The target was phosphocarrier protein NPr. The site bound by the antibody Fv in the models spanned helices and adjoining loops, with a lysine-rich stretch beside an acidic patch.

Target sequence: MIRENIRVVNSTGLHARPAATFVKTLKKYESSVTLVNNGKETVIKGLMSVLGAGIKGKSSIEIICEGPDEQVLMDEIKGLFASGFGEKEE

Starting Fv: VH: QVQLVQSGAEVKKPGASVKVSCKASGYNFLRGFIHWVRQAPGQGLEWMGRIIPNNGYTKYAPRLQDRVTMTRDTSTSTVYMELSSLRSEDTAVYYCARPPTPESPEYYWGQGTTVTVSS VL: DVVMTQSPLSLPVTLGQPASISCKSSQSLRLTPFYDDLNWFQQRPGQSPRRLIYEATNRDSGVPDRFSGSGSGTDFTLKISRVEAEDVGVYYCMQDESGKLTFGQGTRLEIK

Predicted structure:
């Protein structure tokens, strides 16, 4: 199990398109992911759970990865958040 | 430039083992996966398994798991696939492949390694 | 386990004519409403595979626009609007899930 603090740099947060990109990325891995937003933990099962986590742009969250590929998955997740899911900054 | 360069062709007898190497360059070797895929003459692509270079974790195709071993050497950015108890049906071209990452969105394949198993 | 079934397995085509290859999966490949986890690969004679299409419809970098992918869910199609001599080879659909790759049987495209 690994846990890291992540900055949400895109202004829209994990809305429909970034959320779908996140889910697509997770499908390549075996590890489970939990998003922690203001102390609320959401186990990610698919697109609806990501949207339900209510993650706002310009916020900070925690991400928990657990499984045999947890570090590689975490590294890729950090890259997605750092790039703002390819969205332009405002 | 991302490159996957494989070791040269091999001729083996039934019952022997073969170990094929795949040296990666042009990206962070510790990120993502490397797959091994083989192709018998005139046949389709068969997934053999994959390795995570970061921690050495492997996942093998069930039909091969008793005979295949994948390893890596992080100091040389190289992965290895070893297939034991060779049979004539193991005659194939063996490929390593790297799926996309956010930093490198293309799928890369090694040039292939021909392994011939014959008496 | 997902099974990927291609048709036809052999596809002779006259130069300059269209070609169409089908791939059907035993399970839905929908990742999200926006994405299907279906890739198309081309393997020219004597060469390594090359990805043409990812996420069912997106052309990879450097892939000519005569190649197009369509379909969703369980039924997918690769089309070549005008076959060229360099298109000879075998075409595979492929799914990647949890680090496991599943290939279709391949469709051999030949110039007749």
């Amino acid at each position: 199990m690994i846990r890291e603090n992540i900055r949400v740099v895109n202004s829209t947060g994990l809305h429909a398109r970034p959320a779908a990109t996140f889910v697509k990325t997770l499908k390549k891995y075996e590890s489970s992911v939990t998003l922690v937003n203001n102390g609320k933990e959401t186990v990610i099962k698919g697109l609806m759970s990501v949207l339900g986590a209510g993650i706002k742009g310009k916020s900070s969250i925690e991400i928990i990865c657990e499984g045999p590929d947890e570090q590689v998955l975490m590294d890729e997740i950090k890259g997605l958040f750092a790039s703002g899911f390819g969205e332009k900054e405002e | 430039q991302v490159q996957l360069v494989q070791s040269g062709a091999e001729v083996k007898k039934p019952g022997a083992s073969v170990k094929v190497s795949c040296k990666a360059s042009g990206y962070n070797f510790l990120r993502g996966f490397i797959h091994w895929v083989r192709q018998a003459p005139g046949q389709g692509l068969e997934w053999m398994g994959r390795i995570i270079p970061n921690n050495g974790y492997t996942k093998y195709a069930p039909r091969l798991q008793d005979r295949v071993t994948m390893t890596r050497d992080t100091s040389t950015s190289t992965v290895y696939m070893e297939l034991s108890s060779l049979r004539s049906e193991d005659t194939a071209v063996y490929y390593c492949a790297r799926p996309p990452t956010p930093e490198s969105p293309e799928y890369y394949w090694g040039q292939g390694t021909t392994v011939t198993v014959s008496s | 386990d997902v099974v990927m079934t291609q048709s036809p397995l052999s596809l002779p085509v006259t130069l300059g004519q269209p070609a169409s290859i089908s791939c059907k999966s035993s399970q839905s490949l929908r990742l999200t409403p926006f994405y299907d986890d279906l890739n198309w690969f081309q393997q020219r004679p004597g060469q390594s595979p090359r990805r043409l299409i990812y996420e069912a419809t997106n052309r990879d970098s450097g892939v000519p626009d005569r190649f197009s992918g369509s379909g969703s869910g369980t039924d997918f199609t690769l089309k070549i609007s005008r076959v060229e001599a360099e298109d000879v080879g075998v075409y595979y659909c492929m799914q990647d899930e949890s680090g496991k790759l599943t290939f279709g049987q391949g469709t051999r495209l030949e110039i007749k």

The structures and binding effects described here may be plausible, but all were computed and none measured. Antibody residues are prefixed H: (heavy) or L: (light) and numbered sequentially along each chain; unprefixed residues belong to NPr.

Round 1 tested H:R31Y/H:N55L. H:Arg31 grazed Val72 and Asp75, and H:Asn55 hydrogen-bonded to the Pro68 backbone. Predicted affinity fell sharply. The variant could not be placed reliably, and neither replacement could be singled out.

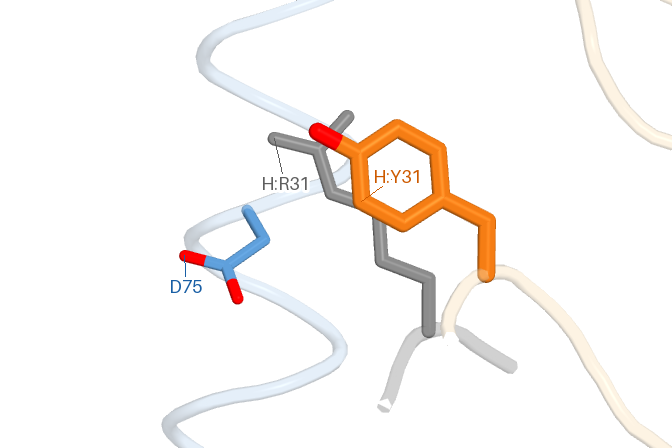
H:R31Y beside Asp75, with the old side chain in gray, the new in orange and the target in blue. These views use one predicted model apiece and draw its polar contacts as dashes; the description keeps to bonds found in a majority of the models.

In round 2, H:R50S replaced an arginine salt-bridged to Glu30. Predicted binding was essentially unchanged, and the arginine stayed. The serine made no lasting contact, but a new bridge from H:Arg31 to Asp75 may have compensated.

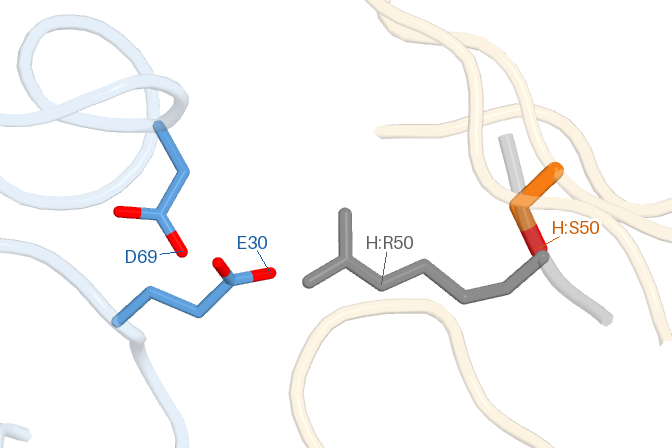
H:R50S with Glu30 and Asp69.

Round 3 introduced H:I52R/L:S98L. H:Ile52 lay against Asp69 and Val72, while L:Ser98 shared a backbone hydrogen bond with Lys27. The pair was predicted to impair binding severely. No dependable pose emerged; arginine may have fitted poorly into the isoleucine's space.

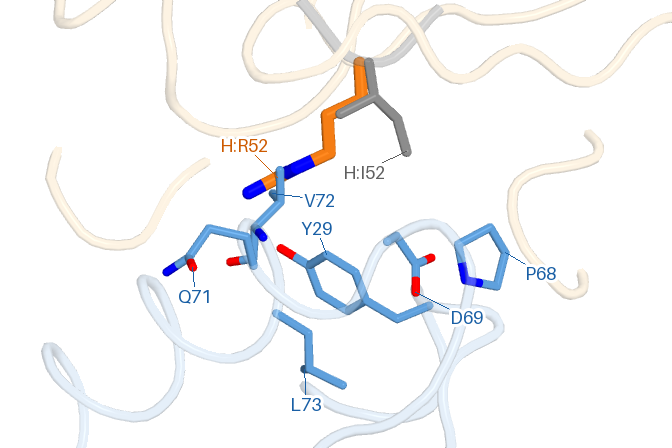
H:I52R overlaid on the earlier pose, near Tyr29, Asp69 and Val72.

Round 4 made L:S98E alone, at the serine bonded to Lys27. Predicted affinity held level, and the replacement was not kept. Glutamate touched Tyr29 and preserved the bond, presumably because it involved only main-chain atoms.

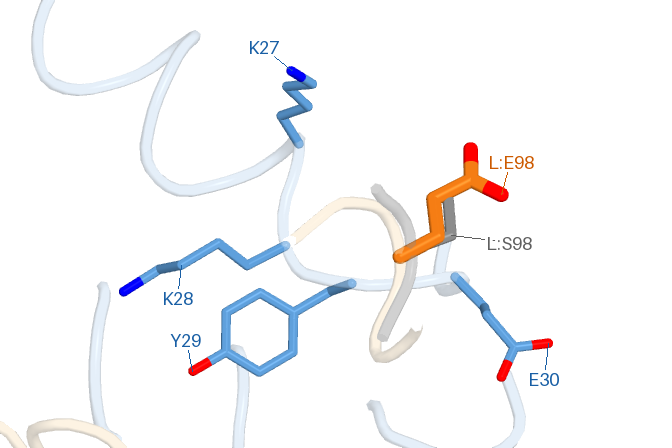
L:S98E alongside Lys27 through Glu30.

In round 5, H:F33S/H:N55F replaced a ring resting on Lys28 and Tyr29 and the asparagine bonded to Pro68. The modelled interaction became much weaker. With no trustworthy pose, loss of the packing or the bond remained only a possible cause.

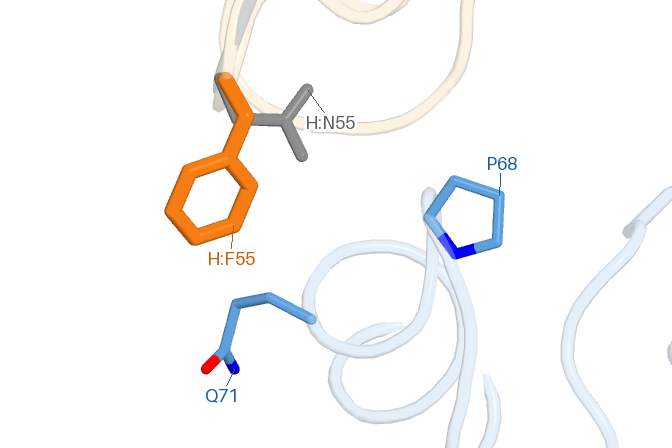
H:N55F overlaid on the earlier pose, near Pro68 and Gln71.

Round 6 tested H:G32Y/H:T101R. H:Gly32 only brushed Val72, and H:Thr101 had no stable contact. Predicted affinity rose, making this the running best. H:Arg101 formed a salt bridge with Glu76 and hydrogen-bonded to Tyr29 and the Val72 backbone, while H:Lys59 gained a bridge to Glu30. A long cationic side chain probably suited the acidic helix, although H:Tyr32, without a steady contact itself, may have helped indirectly.

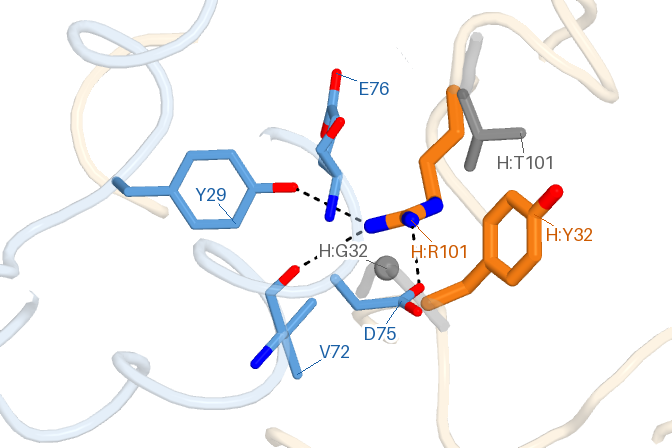
H:G32Y/H:T101R with Tyr29, Val72, Asp75 and Glu76.

Round 7 brought L:T32G/L:Y35E. L:Thr32 sat against Ala20 and Val23; L:Tyr35 contacted Ala20 and Lys24 and hydrogen-bonded to Thr21. The pair was predicted to weaken binding. Glycine made no persistent contact, and the glutamate's salt bridge to Arg17 apparently did not repay the lost helix packing.

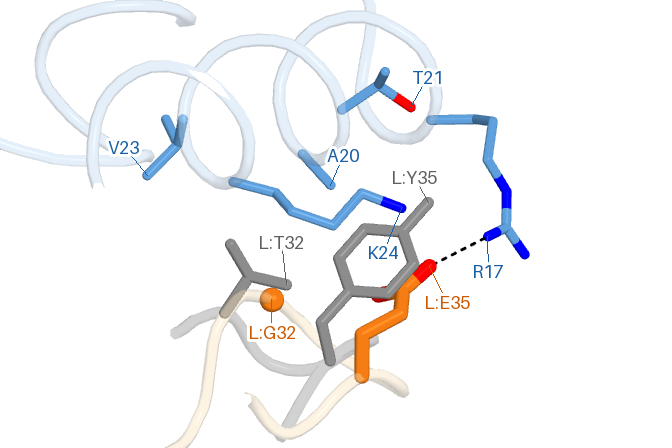
L:T32G/L:Y35E with Arg17, Ala20, Thr21, Val23 and Lys24.

In round 8, H:F33R/L:S98D changed the ring now lying on Tyr29 and Asp69 and the serine bonded to Lys27. Predicted affinity dropped steeply. The aspartate kept the backbone bond, but H:Arg33 engaged Lys28 instead of the ring's partners, and H:Arg101 lost its bond to Val72. Removing the aromatic packing seemed the likelier cause.

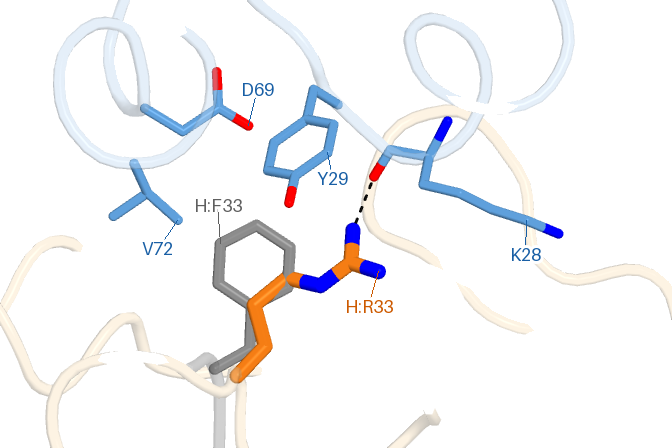
H:F33R among Lys28, Tyr29, Asp69 and Val72.

Round 9 applied H:N54Y/H:Y57N to residues touching Gln71 and Pro68, respectively. The modelled interaction got stronger, and both replacements joined the running best. H:Tyr54 still contacted Gln71, while H:Asn57 scarcely reached Pro68. L:Asp37 gained a salt bridge to Lys27, and L:Ser98 added contacts with Glu30 and the Tyr29 backbone. Redistributing bulk along CDR-H2 may have let the light chain settle closer.

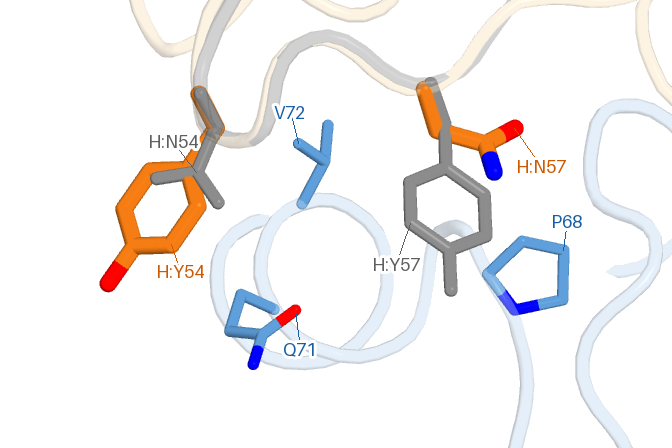
H:N54Y/H:Y57N with Pro68, Gln71 and Val72.

Round 10 tested L:D96Q, at an aspartate in marginal contact with Lys27. Predicted binding hardly moved, so the running best stood. Glutamine leaned on Lys28 while L:Ser98 lost its bond to Tyr29, perhaps an even exchange.

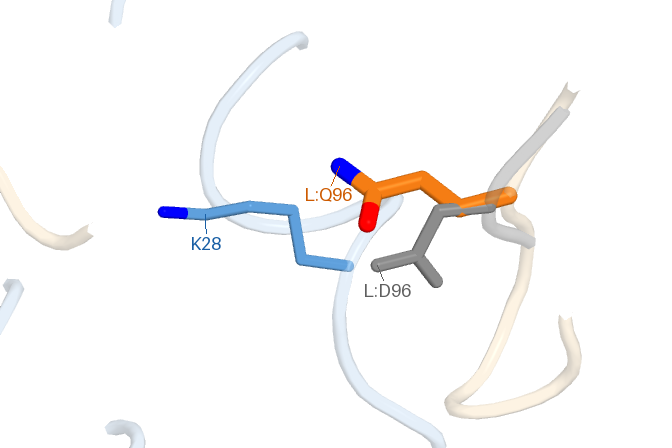
L:D96Q beside Lys28.

In round 11, H:N57F replaced the asparagine that skimmed Pro68. It was predicted to weaken binding greatly. Phenylalanine packed against Pro68, but the bridge from L:Asp37 to Lys27 disappeared. That bridge had also been absent with tyrosine here, suggesting that a ring at this position hindered seating of the light chain.

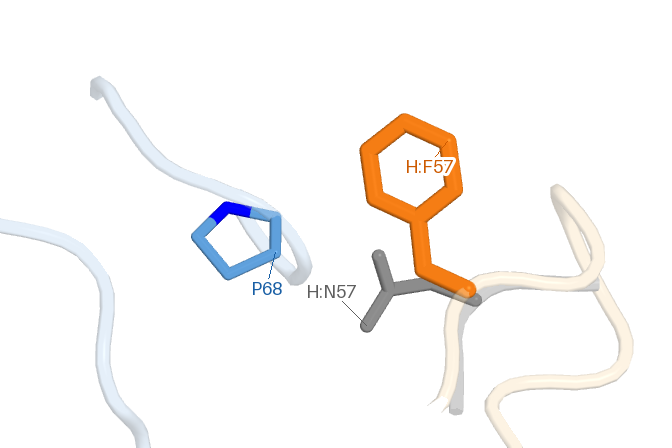
H:N57F beside Pro68.

Round 12 made H:Y54T/L:F34N, replacing a ring on Gln71 and another on Ala16, Arg17 and Ala20. Predicted affinity fell. Threonine only grazed Gln71 and Val72, and asparagine found no steady partner, so lost surface coverage at either position could have been responsible.

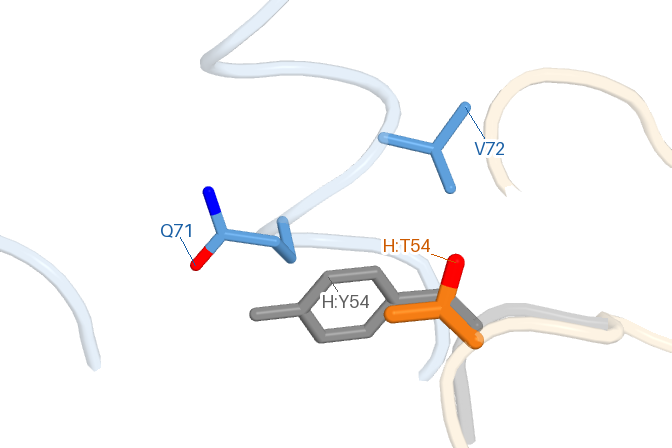
H:Y54T with Gln71 and Val72.

In round 13, L:E55Q neutralized a glutamate salt-bridged to Lys24. The modelled interaction got far weaker. The Fv shifted, leaving the glutamine in faint contact with Arg17, and H:Arg50 and H:Lys59 lost their bridges to Glu30. Because glutamine is nearly the same size as glutamate, the charge probably anchored the pose.

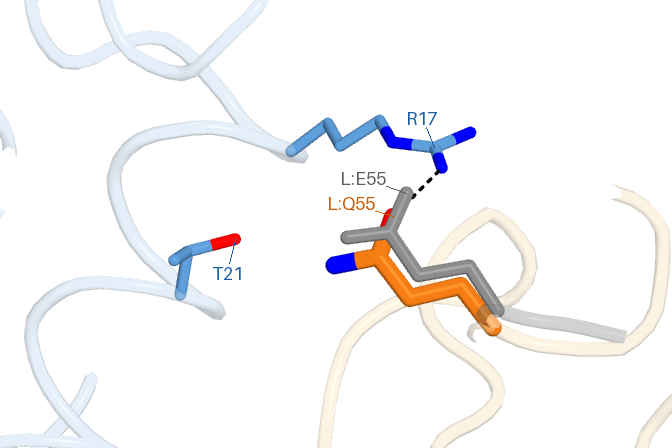
L:E55Q near Arg17 and Thr21, with the earlier binder overlaid on the new pose.

Round 14 combined H:N55F/L:F34Y, at the asparagine bonded to Pro68 and the ring covering Ala16, Arg17 and Ala20. A large fall in predicted affinity followed. H:Phe55 touched Pro68 without the hydrogen bond; L:Tyr34 kept Ala16 and bonded through its backbone to Arg17, but left Ala20. Every variant lacking H:Asn55 had fared badly, which implicated its bond, although it was never replaced alone.

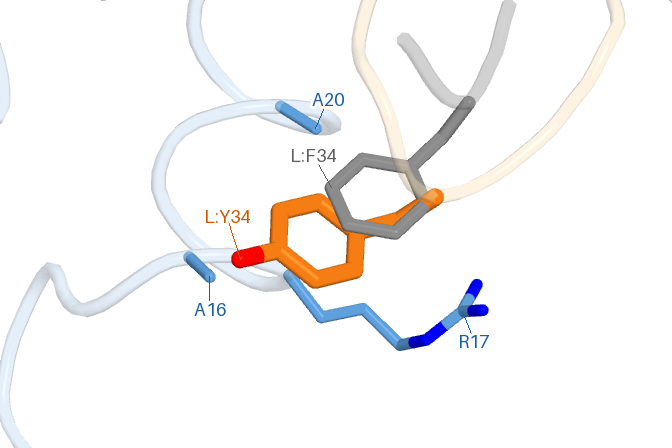
L:F34Y with Ala16, Arg17 and Ala20.

Round 15 tested L:Y35D/L:S98L. The tyrosine rested on Lys24, and the serine contacted Lys27, Tyr29 and Glu30. Predicted affinity was about the same, and neither replacement was retained. Aspartate formed a salt bridge with Lys24, possibly offsetting the loss of the bridge from L:Asp37 to Lys27. Leucine kept the Lys27 backbone bond, making H:I52R the likelier problem in round 3.

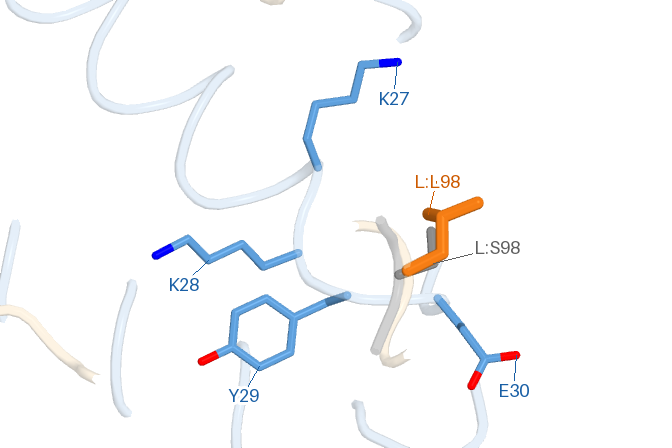
L:S98L alongside Lys27 through Glu30.

In round 16, H:P102F replaced a proline lying against Glu76. It was predicted to improve binding and became the running best. Phenylalanine kept that contact, added a backbone hydrogen bond to Glu76 and reached Gly79 and Leu80. H:Pro100 bonded to Lys28 and L:Glu97 bridged to Lys27. These gains, including the wider nonpolar contact, likely outweighed H:Arg101 losing its Tyr29 bond and Glu76 bridge.

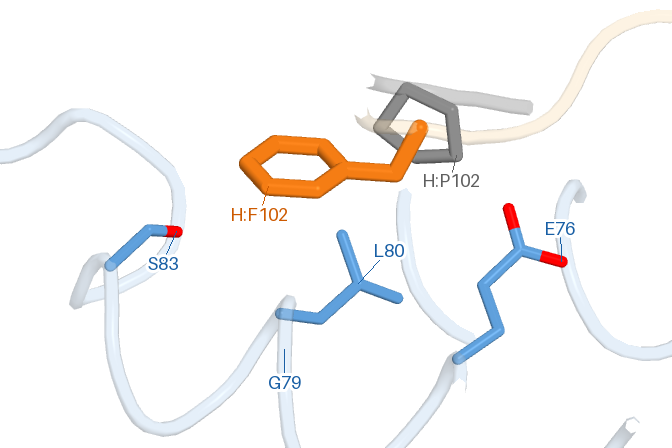
H:P102F with Glu76, Gly79, Leu80 and Ser83.

The best design overall carried H:G32Y/H:N54Y/H:Y57N/H:T101R/H:P102F. Its interface was modelled with confidence, and its predicted binding was far stronger than at the start.

Final Fv: VH: QVQLVQSGAEVKKPGASVKVSCKASGYNFLRYFIHWVRQAPGQGLEWMGRIIPYNGNTKYAPRLQDRVTMTRDTSTSTVYMELSSLRSEDTAVYYCARPPRFESPEYYWGQGTTVTVSS VL: DVVMTQSPLSLPVTLGQPASISCKSSQSLRLTPFYDDLNWFQQRPGQSPRRLIYEATNRDSGVPDRFSGSGSGTDFTLKISRVEAEDVGVYYCMQDESGKLTFGQGTRLEIK

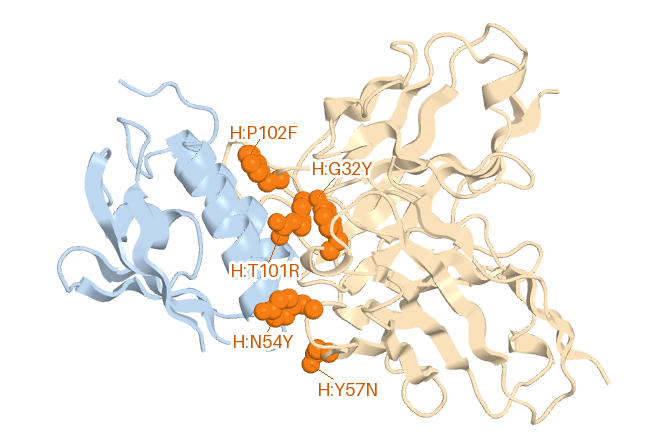
The final complex, with NPr in pale blue, the Fv in pale orange and the replaced side chains as orange spheres.

Overall, the predictions favored a binder that met NPr's lysines with carboxylates, most clearly L:Glu55 at Lys24, with L:Asp37 and L:Glu97 at Lys27. On the acidic helix they favored a long cation at H:101, ultimately paired with Asp75, and an aromatic ring at H:102 reaching Leu80. The preferred packing came from rings at H:33, H:54 and L:34, along with H:Ile52 and L:Thr32, while H:Asn55 held the Pro68 backbone. Support for these packing residues, H:Asn55 and H:Arg101 came only from paired replacements. H:57 did best with small, polar asparagine, whereas H:50, L:96 and L:98 tolerated change. The models argued most directly against neutralizing L:Glu55 or placing phenylalanine at H:57, and more tentatively against removing the H:Phe33 ring, putting arginine at H:52 or making H:55 hydrophobic.